Editing a nanobody against a Bacteroidales sorting domain

The surface this nanobody covers is a patch of beta strands and adjoining loops, where hydrophobic side chains lie among polar and charged ones. It belongs to a T9SS type A sorting domain-containing protein from Bacteroidales. All structures and binding outcomes here are computed, not measured.

Target sequence: MENQTTTSCFSVFPNPATNNIRIASPVRISKAHIVNTEGQIVKTMIVNDYNLEMNAKNLISGLYILQIYVSSELFIQRIIILN

Starting nanobody: QVQLVESGGGLVQPGGSLRLSCAASGFTVSNYNMAWFRQAPGKEREGVSWLLRILSLTTYVDSVKDRFTISRHNANNTVYLQMNMLKPEDTAIYYCAAIDGESTDLRREEFAYWGQGTQVTVSS

Residues are numbered sequentially along each chain, not by an antibody scheme. At the outset, the binder's CDR2 loop lies over target residues including Val35, Ile65 and Tyr69, while its CDR3 loop runs along the target strand from Glu73 to Ile76. Each candidate makes one edit to the reference, the best design so far, which at first is the starting nanobody.

1. Binder Thr59, in CDR2, hydrogen-bonds to target Gln67 and Tyr69 and packs against Gln67. Does T59A leave the target bound more firmly than the reference does? Yes, more firmly, by prediction, and this candidate becomes the reference. Alanine gives up both hydrogen bonds but rests on Tyr69, while binder Trp50 gains contact with target Ser72 and Glu73. A smaller side chain may let the surfaces settle closer.

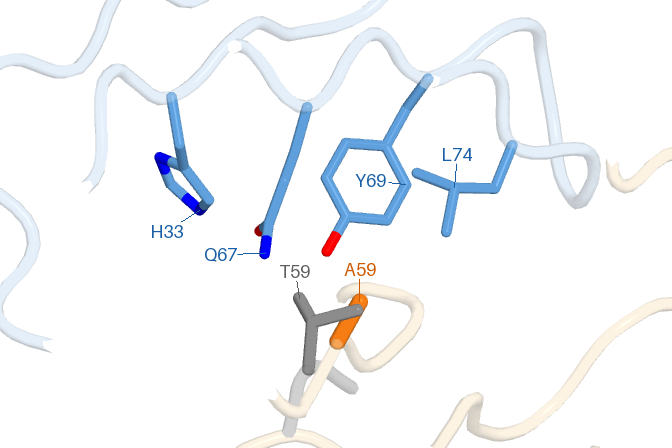
T59A beside target Gln67, Tyr69 and Leu74, with the old side chain gray, the new one orange and target residues blue. The close-ups each come from a single predicted structure, whose polar contacts are dashed; only those that persist from model to model count as bonds in the text.

2. In CDR3, binder Arg108 meets target Glu73 through a salt bridge and a backbone hydrogen bond. Does the R108P variant represent an improvement in binding? No, it is a large predicted regression, with no reliable placement on the target. Proline has no backbone NH and restricts the chain's shape, so it probably disturbs the loop beyond removing a charge.

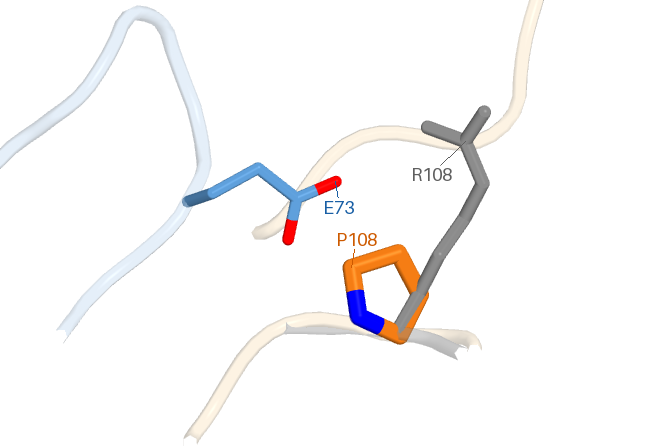
R108P near target Glu73, overlaid on the reference's pose.

3. Binder Trp50, in CDR2, lies against target Ser72, Glu73 and Leu74. True or false: W50L makes the nanobody a weaker binder. True, it is predicted to become far weaker, and its position on the target is uncertain. Leucine is hydrophobic too, but likely too small to replace the broad indole ring.

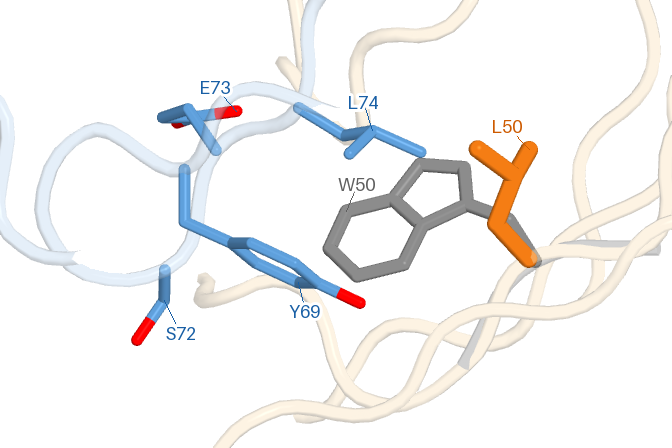
W50L overlaid on the reference's pose, with target Tyr69, Ser72, Glu73 and Leu74.

4. Binder Arg107, in CDR3, packs against target Glu73 and Phe75. What would you expect from R107Y? Expect much weaker binding, as the modelling finds no convincing arrangement for the pair. A flexible, positive side chain plausibly suits the space beside acidic Glu73 better than a rigid, neutral ring.

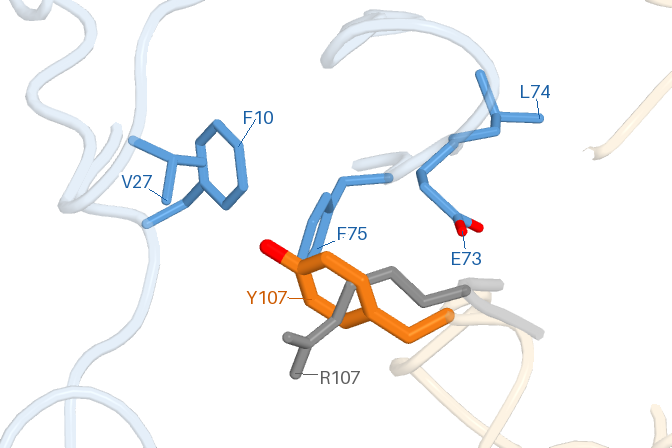
R107Y near target Phe10, Glu73 and Phe75, overlaid on the reference's pose.

5. Binder Glu109, in CDR3, sits close to the like charge of target Glu73. What does E109K do to binding? It strengthens predicted binding, and the edit is carried forward. Lysine makes no lasting contact with the target, and binder Arg108 even loses its salt bridge to Glu73. The gain probably comes from relieving repulsion.

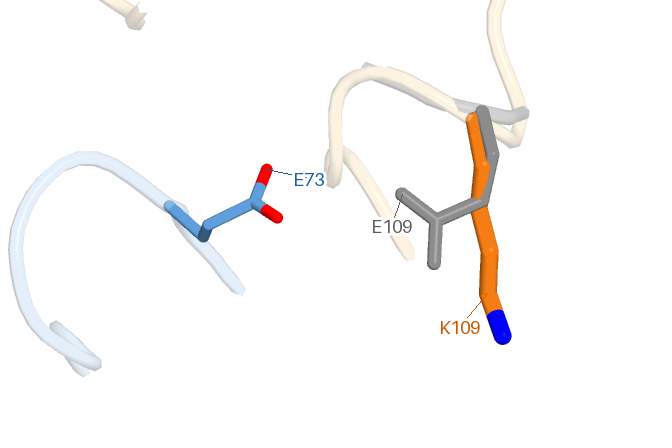
E109K and target Glu73.

6. Binder Leu57, in CDR2, rests on target Val35 and Ile65. Does L57F weaken binding? Yes, the prediction is that it does, greatly. Phenylalanine keeps both contacts and also reaches target Thr37 and Gly39, so the contacts alone do not explain the loss. The ring may fit this hydrophobic patch less comfortably than leucine.

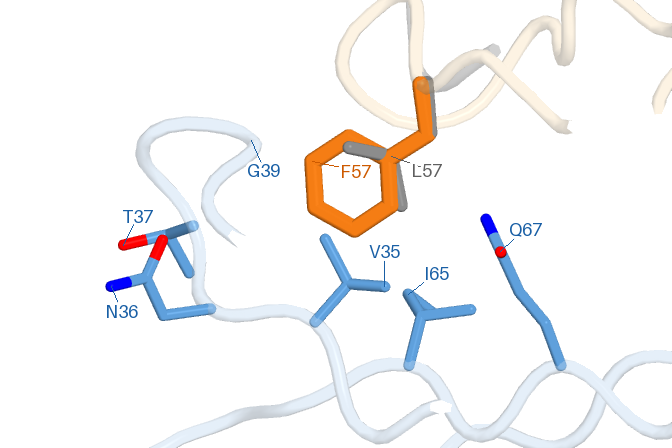
L57F among target Val35, Thr37, Gly39 and Ile65.

7. In the current reference, binder Ala59 only grazes target Gln67, Tyr69 and Leu74. I'm curious whether A59L leaves the target bound more firmly. No, far less firmly in the prediction, which yields no dependable pose. Light contact need not mean spare room, and leucine probably pushes the surfaces apart.

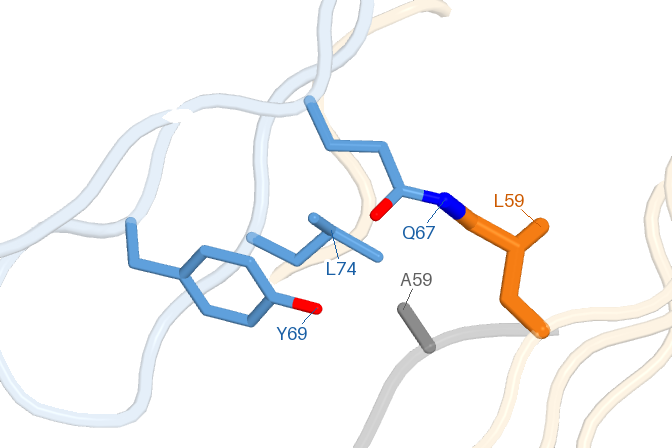
A59L beside target Gln67, Tyr69 and Leu74.

8. Binder Leu106, in CDR3, forms a backbone-to-backbone hydrogen bond with target Leu74 and packs on Leu74 and Ile76. Is the L106I variant an improvement? No, it is a large computed regression. Isoleucine keeps both interactions with Leu74 but misses Ile76, and binder Tyr60 loses its backbone hydrogen bond to target Tyr69. Branching next to the backbone may alter how the loop sits against the strand.

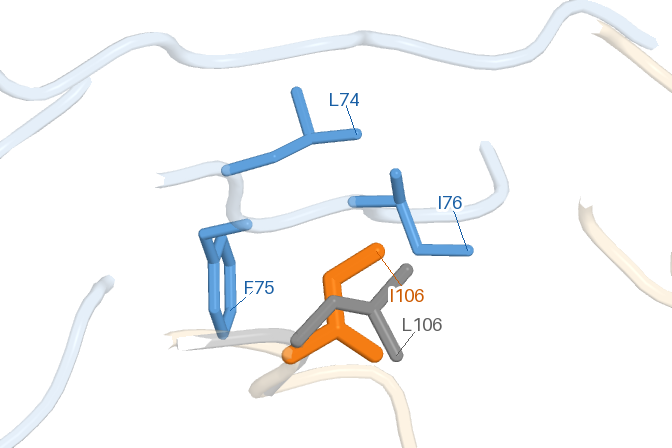
L106I with target Leu74, Phe75 and Ile76.

9. Binder Asp105, in CDR3, packs against target Phe75. True or false: D105Y makes the nanobody a weaker binder. False, it is predicted to bind more strongly, and this candidate becomes the reference. Tyrosine contacts target Phe10, Val70, Glu73 and Phe75 and hydrogen-bonds to Glu73. Elsewhere, binder Ala59 gains packing on target Leu74, while binder Leu106 leaves target Ile76 and binder Arg108 loses its backbone bond to Glu73. The ring likely covers hydrophobic surface that aspartate cannot, while removing another negative charge near Glu73.

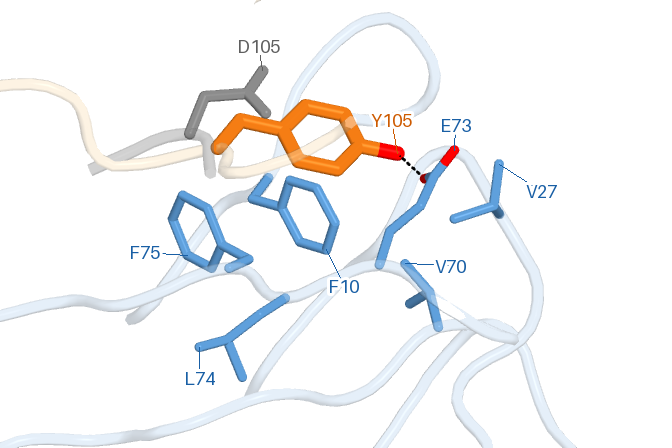
D105Y among target Phe10, Val70, Glu73 and Phe75.

10. Binder Tyr105 now touches target Phe10, Val70, Glu73 and Phe75, with a hydrogen bond to Glu73. What would you expect if Y105E were applied? Expect far weaker binding, according to the model. Glutamate keeps only Phe75, which binder Arg107 now touches and binder Thr104 no longer does. An acid seems poorly matched to a hydrophobic patch bordered by another acid.

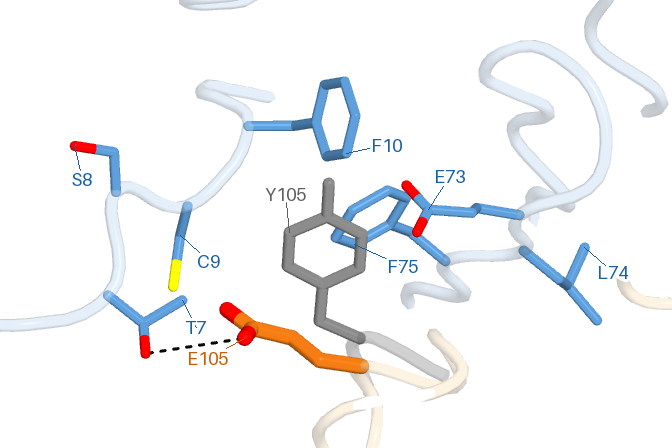
Y105E near target Phe10, Glu73 and Phe75.

11. Binder Arg107 packs on target Glu73 alone in this reference. What does R107H do to binding? It sharply weakens predicted binding. Histidine still touches Glu73, and binder Arg108 regains its salt bridge and backbone bond there, but binder Tyr105 loses both its packing and its hydrogen bond with that residue. Like tyrosine at this position, a mostly neutral ring seems a poor substitute for arginine's reach and charge.

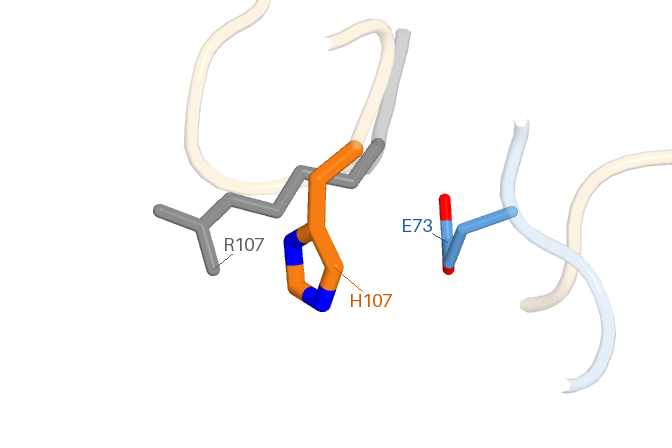
R107H and target Glu73.

12. Binder Tyr105 lies against target Phe10, Val70 and Phe75, and both packs on and hydrogen-bonds to Glu73. Does Y105F weaken binding? Yes, by a wide computed margin. Phenylalanine retains Phe10 and Phe75 but loses Val70 and Glu73, although binder Leu106 recovers target Ile76. Only the hydroxyl has been removed, which suggests that it holds the ring in place through Glu73.

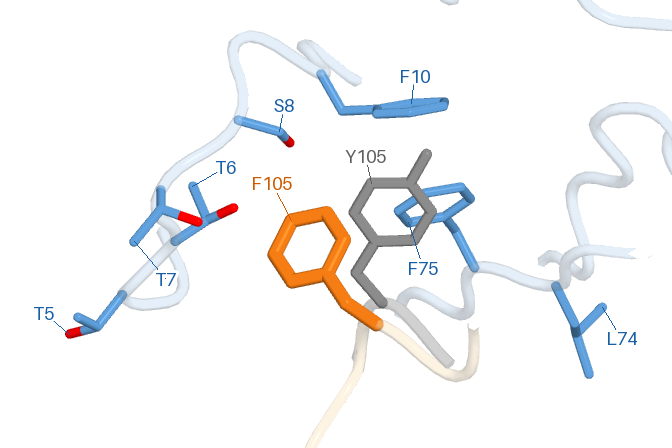
Y105F beside target Phe10, Leu74 and Phe75.

13. Binder Ala59 now packs on target Tyr69 and Leu74. Would A59Y leave the target bound more firmly than the reference does? No, much less firmly by prediction, and no trustworthy pose emerges. As with leucine, the likely cause is too much bulk in a tight space.

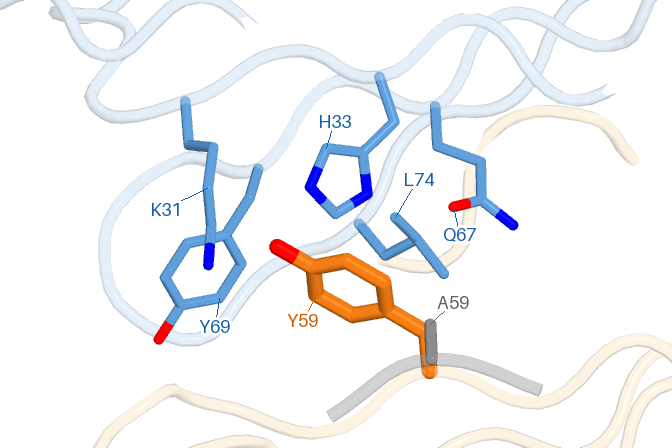
A59Y near target Lys31, His33, Gln67, Tyr69 and Leu74.

14. Binder Leu55, in CDR2, touches target Thr37. Does the L55S variant improve binding? No, it is modelled as a large regression. Serine still touches Thr37, so the local contacts explain little. Farther off, binder Tyr105 loses target Glu73 and binder Thr104 loses target Phe75, while binder Leu106 regains target Ile76. Leucine's bulk may help set the angle of the whole nanobody.

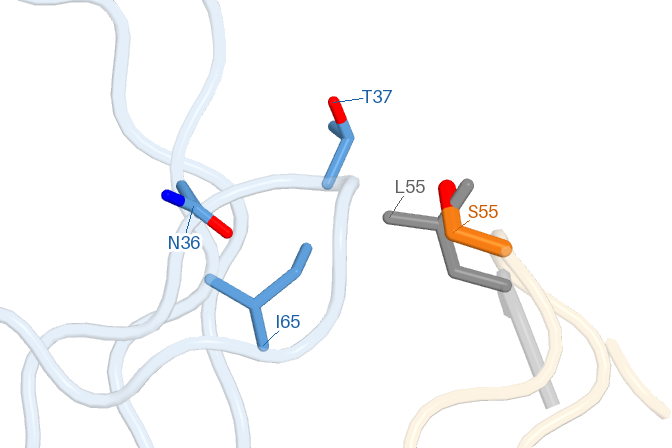
L55S with target Asn36, Thr37 and Ile65.

15. Binder Ala59 sits against target Tyr69 and Leu74. True or false: A59T, which restores the starting residue, makes a weaker binder. True, the predicted binding is far weaker. Threonine packs on Tyr69 and hydrogen-bonds to it but misses Leu74. Binder Tyr105 trades target Glu73 for a hydrogen bond to the backbone of target Phe10, and binder Leu106 regains target Ile76. Even modest extra bulk here appears to shift the interface.

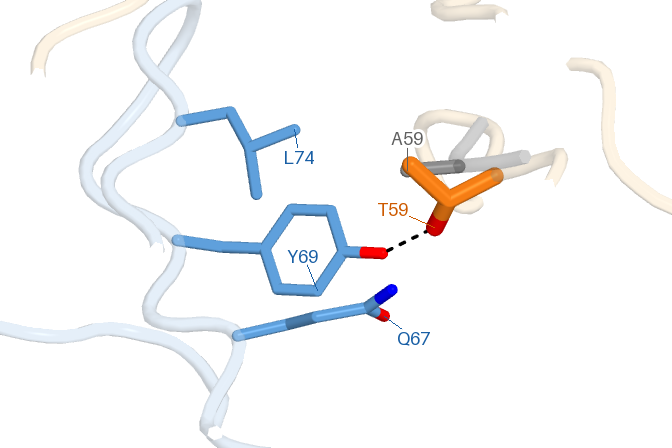
A59T beside target Gln67, Tyr69 and Leu74.

16. Binder Tyr105 spans target Phe10, Val70, Glu73 and Phe75, hydrogen-bonding to Glu73. What would you expect from Y105G? Expect much weaker binding, going by the computation. Glycine merely brushes target Leu74 and Phe75. Binder Ala59 loses Leu74 and binder Thr104 loses Phe75, while binder Leu106 and Arg107 pick up target Ile76 and Phe75 respectively. These neighbors apparently cannot make up for the missing ring, and glycine may also loosen the loop.

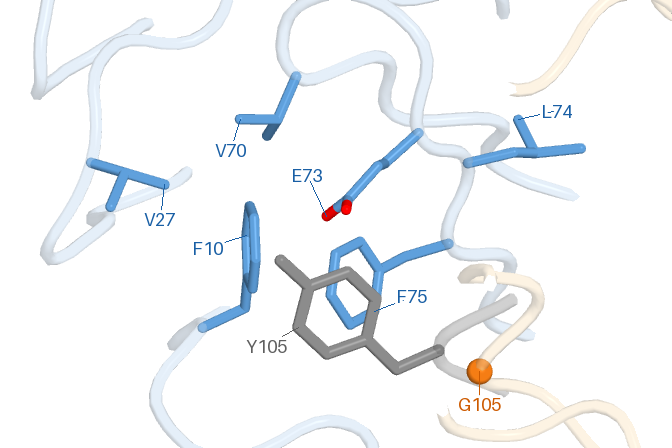
Y105G with target Phe10, Val70, Glu73, Leu74 and Phe75.

The best design overall is candidate 9, carrying T59A + D105Y + E109K. It is predicted to bind far better than the starting nanobody, with a confidently modelled interface.

Final nanobody: QVQLVESGGGLVQPGGSLRLSCAASGFTVSNYNMAWFRQAPGKEREGVSWLLRILSLTAYVDSVKDRFTISRHNANNTVYLQMNMLKPEDTAIYYCAAIDGESTYLRRKEFAYWGQGTQVTVSS

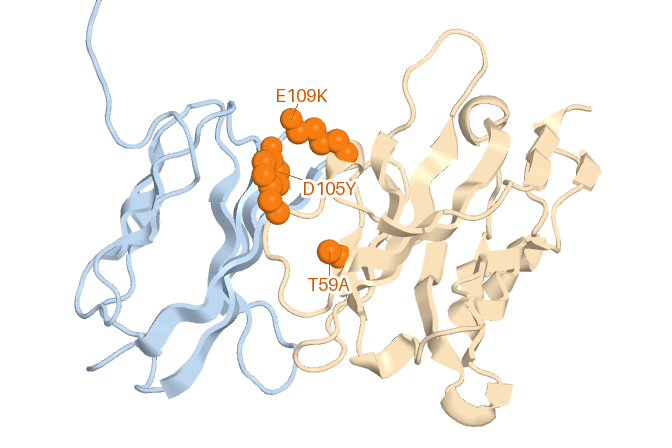
The whole final complex, with the target pale blue, the binder pale orange and the side chains that differ from the start as orange spheres.

The predictions favor a binder built around the target stretch from Ser72 to Ile76. Binder Thr104 and Leu106 pair backbone to backbone with target Ile76 and Leu74, and framework Gly47 does the same with target Ser72. In CDR3, the preferred side chains are tyrosine at 105, with a ring for target Phe10, Val70 and Phe75 and a hydroxyl for Glu73, leucine at 106 and arginine at 107. In CDR2, they are a broad tryptophan at 50, leucines at 55 and 57 over target Thr37, Val35 and Ile65, and a small alanine at 59 against target Tyr69 and Leu74. Binder Glu46, Leu52, Ile54 and Asp62 also contact the target, but are untested.

The same predictions argue against acids at binder positions 105 and 109 near target Glu73, rings at 57 and 107, isoleucine at 106, proline at 108, and the larger side chains tried at 59. They favor a close fit and compatible charge over simply adding contacts.